Student: What surface of the target does this binder cover?

Tutor: A mostly helical patch on MT1330, an uncharacterized protein from Mycobacterium tuberculosis. Small nonpolar side chains form its middle and charged ones its rim, and the third helix of an 80-residue minibinder lies across it. Every structure and binding effect we discuss is computed, not measured.

Student: The target sequence is: MFTRRFAASMVGTTLTAATLGLAALGFAGTASASSTDEAFLAQLQADGITPPSAARAIKDAHAVCDALDEGHSAKAVIKAVAKATGLSAKGAKTFAVDAASAYCPQYVTSS

The starting binder, our first template, is: NHKREEKIRNVKLEIKVVDLILAGEDRKAKRLYRKIGREIEDEDVEVFLLVVRIGAGSRDVAGLRALREDVKASLKKVEA

Predicted structure:
Amino acid sequence: MFTRRFAASMVGTTLTAATLGLAALGFAGTASASSTDEAFLAQLQADGITPPSAARAIKDAHAVCDALDEGHSAKAVIKAVAKATGLSAKGAKTFAVDAASAYCPQYVTSS
Amino acid sequence: NHKREEKIRNVKLEIKVVDLILAGEDRKAKRLYRKIGREIEDEDVEVFLLVVRIGAGSRDVAGLRALREDVKASLKKVEA
């Protein structure tokens, strides 16, 4: 289950360059590590969202895209993410945007 | 009124979907929630069906039981 209270235990560490450093180290440490999945997970971490596992986050992200492909509104999808994951409304919106940006970018406003 | 009766019907269908999933009747549950999605245009139903889709990949029995209780609580509110 996604946790929404963990931020309280690590909140004071917004000054941790470790978040950016970990993403950079993972990126630099693997010759083929640049994948859509890794970019998505790094973006979740940067946004302060901690999934129960990488596999769960990726599966839920694909479910978000499947729902959008079927014509469900972003509003309905975001509400469903909040209920399914336990994230706040803001956290659920962020998750949905990160998922769509990674796996179905046609549903996010591109510039 | 008609909106109240529609909500009661919708909530009962939502409970049925969760019960089918909990019973391991995945094909029946999938068929029912797809039928509901086609025939019922209600935001609360739409969100429920999406919660099932997003959460179904985890197959968390405790989470499904909690969802069923939330839906049952909604039924009690509507019937009261």

Round one is L50I+R53K. Binder L50 touches target H72, A76, V77 and A80, while R53 pairs with target E70. Is complex formation favoured or disfavoured?

Tutor: Favoured, in the prediction, so this becomes the template. I50 keeps those neighbours and adds target A67. K53 retains the salt bridge and lies along target A63, D66 and A67, while binder S58 gains a hydrogen bond to target R56. The pair probably fits more closely, though neither edit can be credited alone.

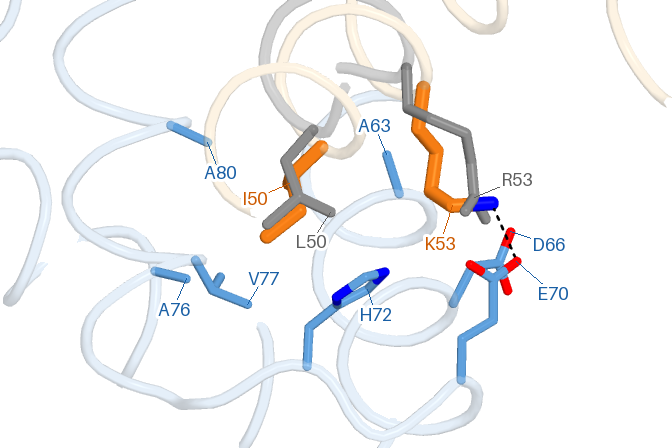
L50I+R53K near target A63, D66, E70, H72, A76, V77 and A80, with old side chains gray, new ones orange and target residues blue. Each close-up shows one of several predicted models, with close polar atoms joined by dashes; a bond that most other predictions lack is treated as absent in the text.

Student: Round two is V47Q+S58Y. Binder V47 rests against target A76, K79 and A80, and S58 hydrogen-bonds to target R56 and D60. Does this improve or worsen binding?

Tutor: It is predicted to worsen it greatly, and the template stays. No reliable bound arrangement emerges. A polar glutamine may suit the alanine surface poorly, and tyrosine may be unable to replace serine's hydrogen bonds.

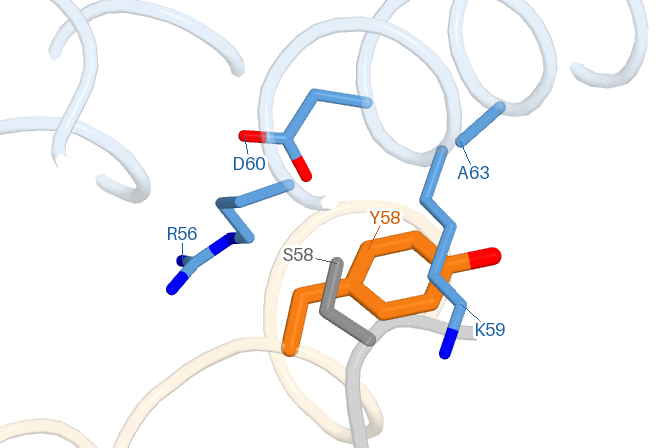
S58Y beside target R56, K59, D60 and A63.

Student: Binder G57 only grazes target K59, next to where S58 bonds with target R56 and D60. Suppose round three's G57A+S58N were present. Would this be a poorer binder?

Tutor: No, it is modelled as about as good as before, and the template is unchanged. A57 still only grazes K59. N58 leans on target R56 and K59 and keeps the hydrogen bond to D60, but not the one to R56. Gains and losses may cancel.

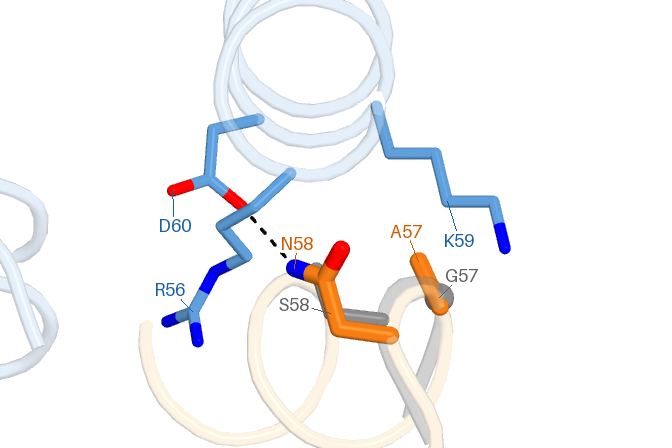
G57A+S58N beside target R56, K59 and D60.

Student: In round four, V51D replaces a valine touching target A80 and K83. Is complex formation favoured or disfavoured?

Tutor: Strongly disfavoured, by prediction, so the edit is dropped. The binder finds no dependable placement. Aspartate's short side chain would probably hold a charge against the nonpolar patch, where shedding water is costly.

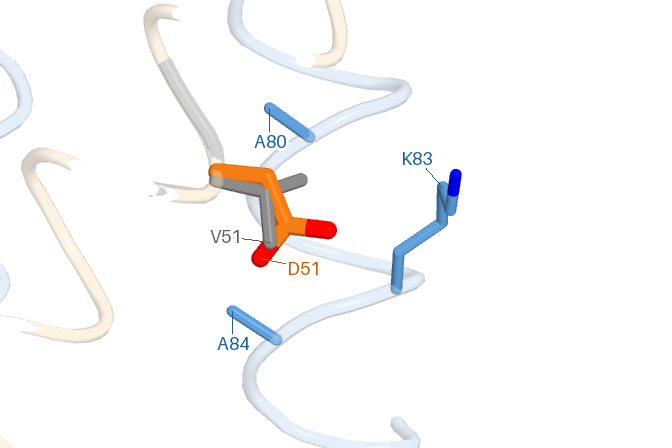
V51D facing target A80, K83 and A84.

Student: Round five is G57A alone, at the glycine that skims target K59. Can you tell me whether it improves or worsens binding?

Tutor: It improves predicted binding and joins the template. A57 only brushes target K59 and A63, so contacts explain little. Alanine favours helices more than glycine does and may steady this one. That suggests S58N offset the benefit in round three.

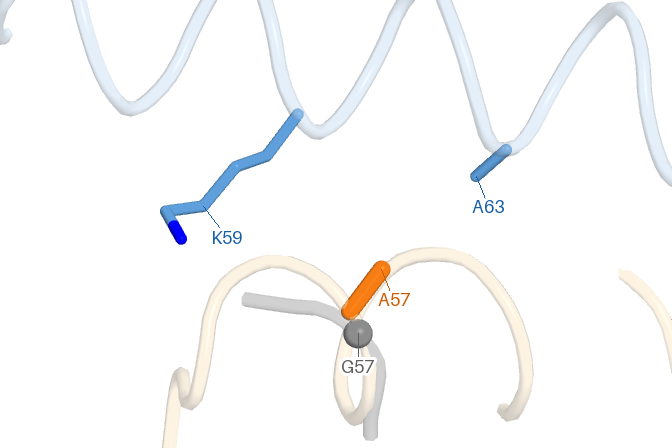
G57A near target K59 and A63.

Student: Round six is V51Q+G55F+S58N. Binder V51 meets target A80 and K83, G55 has no lasting contact, and S58 hydrogen-bonds to target R56. Would the binder become poorer?

Tutor: No, it is predicted to be better, and all three edits carry forward. Q51 keeps valine's neighbours, F55 reaches target A84, and N58 touches target R56 and K59 while bonding to D60. Binder E43 loses its bridge to target K79, and I54 loses target D60 and A80. Phenylalanine may add useful nonpolar contact, but its share is not isolated. Glutamine, longer than aspartate and uncharged, appears tolerable at 51.

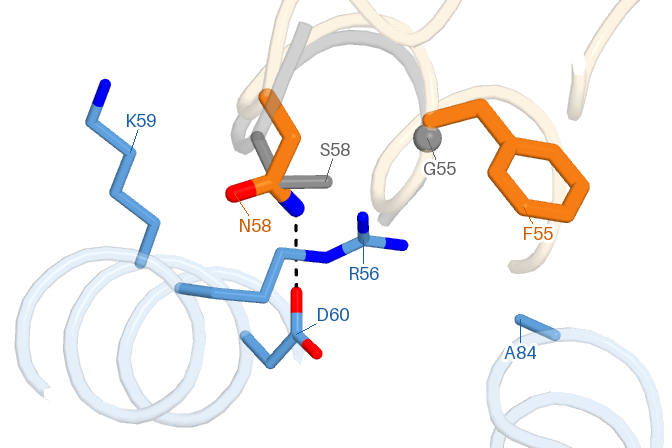
G55F+S58N with target R56, K59, D60 and A84.

Student: Round seven is E43T+E46A+N58E. Binder E43 pairs with target K75. E46 touches target A76 and hydrogen-bonds to H72 and the S73 backbone, and N58 bonds to target D60. Is complex formation favoured or disfavoured?

Tutor: Heavily disfavoured in the prediction, so the template stands. T43 has no stable partner, and A46 scarcely reaches target H72 and A76. E58 forms salt bridges with target R4 and R56 but sits near the like-charged D60. Binder Y33 and L49 pick up target E70 and H72, respectively. The lost polar anchors probably outweigh these additions, and repulsion may contribute.

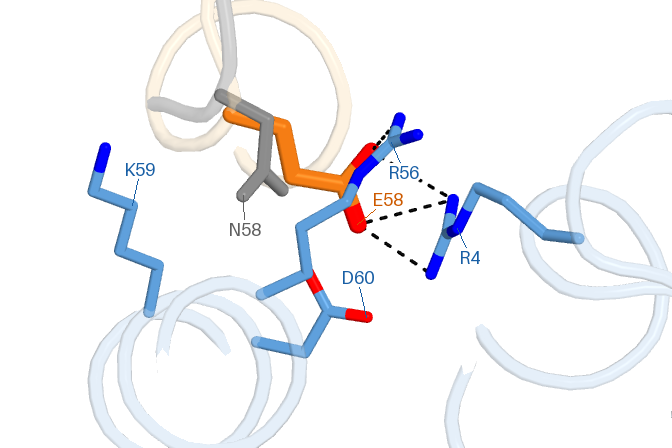
N58E among target R4, R56, K59 and D60.

Student: Round eight's N58Y replaces the asparagine that lies against target R56 and K59 and bonds to D60. Does it improve or worsen binding?

Tutor: It worsens computed binding, so N58 stays. Y58 touches target A55, R56 and K59 but lacks the hydrogen bond. That loss, or the ring's bulk, is the likely cost, even though binder E43 regains target K79 and I54 regains target A80.

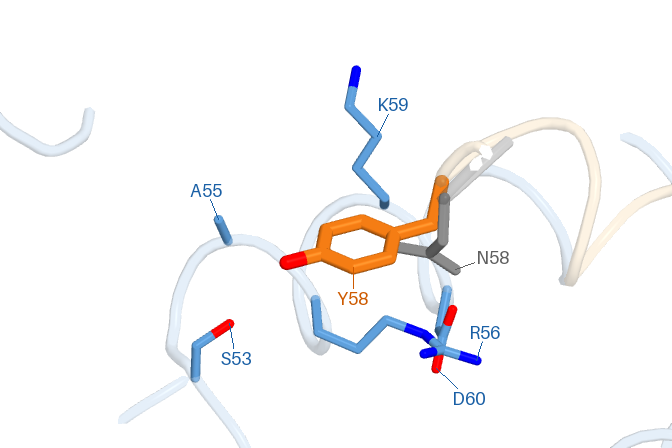
N58Y near target S53, A55, R56, K59 and D60.

Student: Binder V11, in the first helix, makes no sustained contact with the target. Suppose round nine's V11L were present. Would this be a poorer binder?

Tutor: No, a better one by prediction, and L11 enters the template. It has no sustained target contact either, so the interface does not explain the result. Leucine might stabilize the binder's own fold.

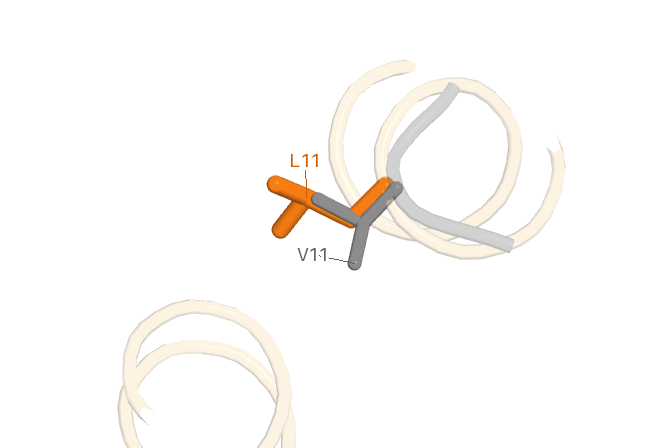
V11L, with no target residue close enough to be drawn.

Student: Round ten is K53H. That lysine runs along target A63, D66 and A67 and pairs with E70. Is complex formation favoured or disfavoured?

Tutor: Neither; predicted formation is about the same, and the template keeps K53. H53 gives up target A67 and E70 but still touches A63 and hydrogen-bonds to D66. That bond may compensate, along with new contacts from binder E43, F55 and N58 to target K75, T3 and R56, respectively.

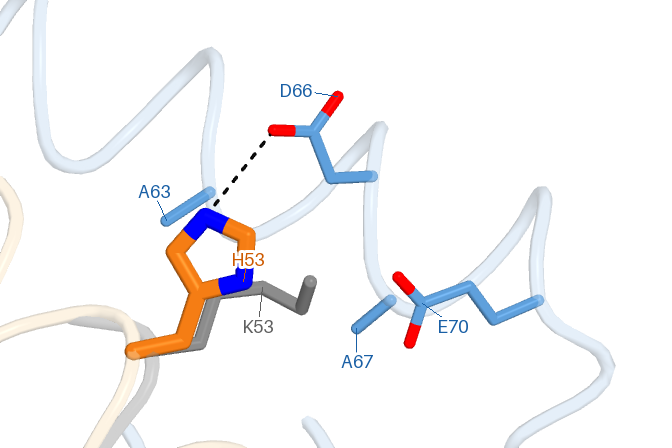
K53H beside target A63, D66, A67 and E70.

Student: Round eleven is V47T+K53Y+N58Y. Binder V47 nestles among target A76, K79, A80 and K83, K53 pairs with target E70, and N58 bonds to target D60. Does binding improve or worsen?

Tutor: It is expected to worsen sharply, and nothing is kept. There is no trustworthy bound structure to inspect. N58Y alone costs less, so a hydroxyl at 47, a bulky ring at 53, or both probably add to the damage.

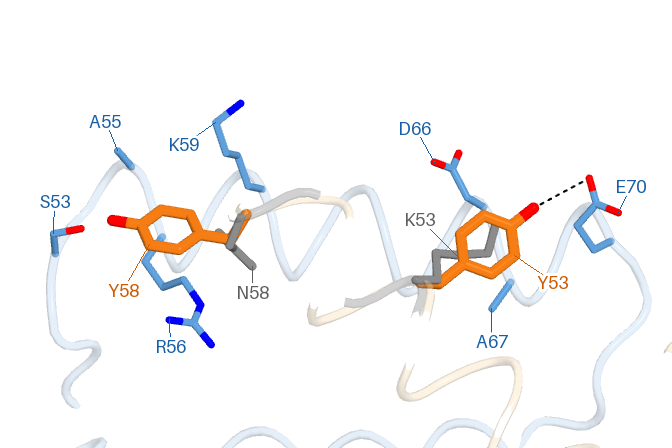
K53Y+N58Y with target S53, A55, R56, K59, D66, A67 and E70.

Student: Round twelve is N58D, again at the asparagine contacting target R56, K59 and D60. Would it make a poorer binder?

Tutor: No, about as good as before in the prediction, so the template holds. D58 forms a salt bridge with target R56 but lies close to the negative target D60. Attraction and repulsion plausibly balance.

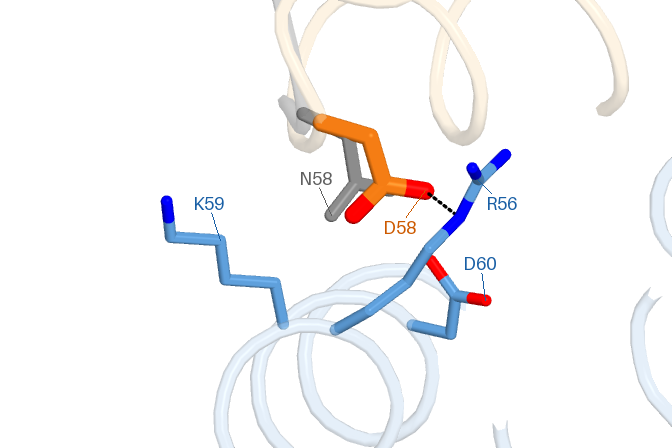
N58D beside target R56, K59 and D60.

Student: Round thirteen is E46H+K53S. Binder E46 engages target H72, S73 and A76, and K53 spans target A63, D66, A67 and E70. Is complex formation favoured or disfavoured?

Tutor: Disfavoured, as modelled, and neither edit is kept. H46 still bonds to target H72 but loses S73 and A76, while binder S53 holds nothing steadily. Binder E43 now touches target K75 without a salt bridge, and Y33 gains a hydrogen bond to target E70. The thinner contact at both edited positions is the likely cause.

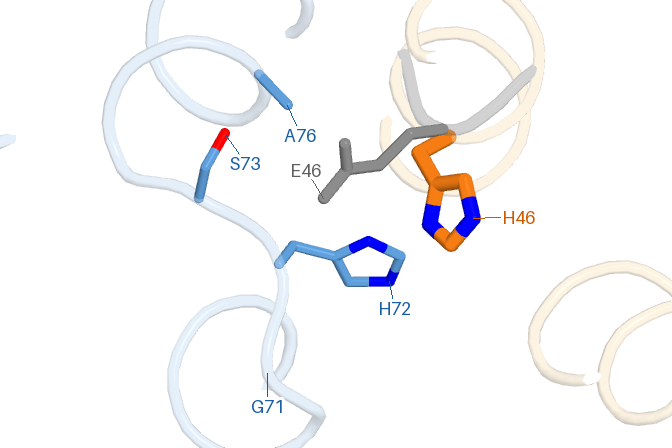
E46H near target G71, H72, S73 and A76.

Student: Round fourteen is E43D+D44Y+K53M. Binder E43 and K53 pair with target K75 and E70, respectively, and D44 has no regular partner. Does this improve or worsen binding?

Tutor: It worsens predicted binding, leaving the template as it is. Neither D43 nor Y44 holds the target, and M53 touches target F27, D66 and A67. The binder shifts, bringing its I21 against target L22 and L25 and its D26 to the backbone of target G21. Losing both salt bridges may let it slide.

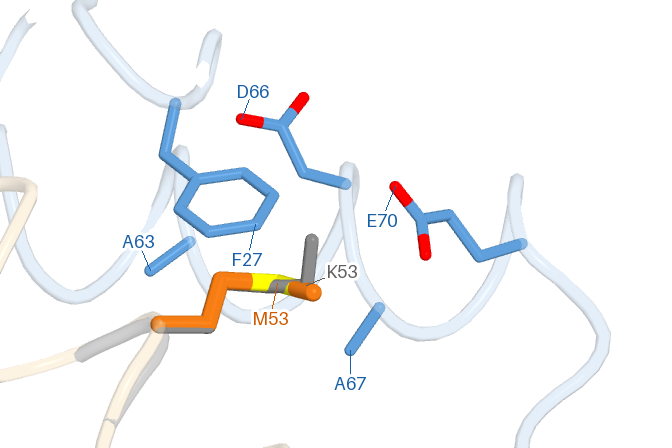
K53M near target F27, A63, D66, A67 and E70, with the old binder laid onto the new pose.

Student: Which variant ranks highest overall?

Tutor: The round-nine template, V11L+L50I+V51Q+R53K+G55F+G57A+S58N. It is predicted to bind far better than the start, with a confidently modelled interface. Its sequence is: NHKREEKIRNLKLEIKVVDLILAGEDRKAKRLYRKIGREIEDEDVEVFLIQVKIFAANRDVAGLRALREDVKASLKKVEA

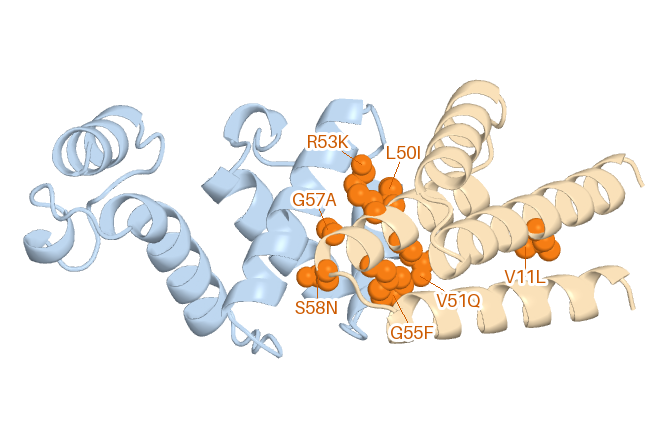
The whole final complex, with the target pale blue, the binder pale orange and side chains that differ from the start as orange spheres.

Student: So what does this target want from a binder?

Tutor: The predictions favour a helix whose nonpolar V47, I50, I54 and F55 cover target A76, V77, A80, V81 and A84, with an uncharged residue at 51. At the rim, they favour glutamates at binder 43 and 46 for target K75, H72 and S73, and binder D60 pairs with target R56. Lysine or histidine suits binder 53, near target D66 and E70, and a small polar residue suits 58. Binder A57 and L11 help too, perhaps through the fold.

They argue against aspartate at 51 and tyrosine at 58. Polar replacements at 47 and giving up the polar contacts at 43, 46 and 53 also look risky, though that evidence comes only from combined edits.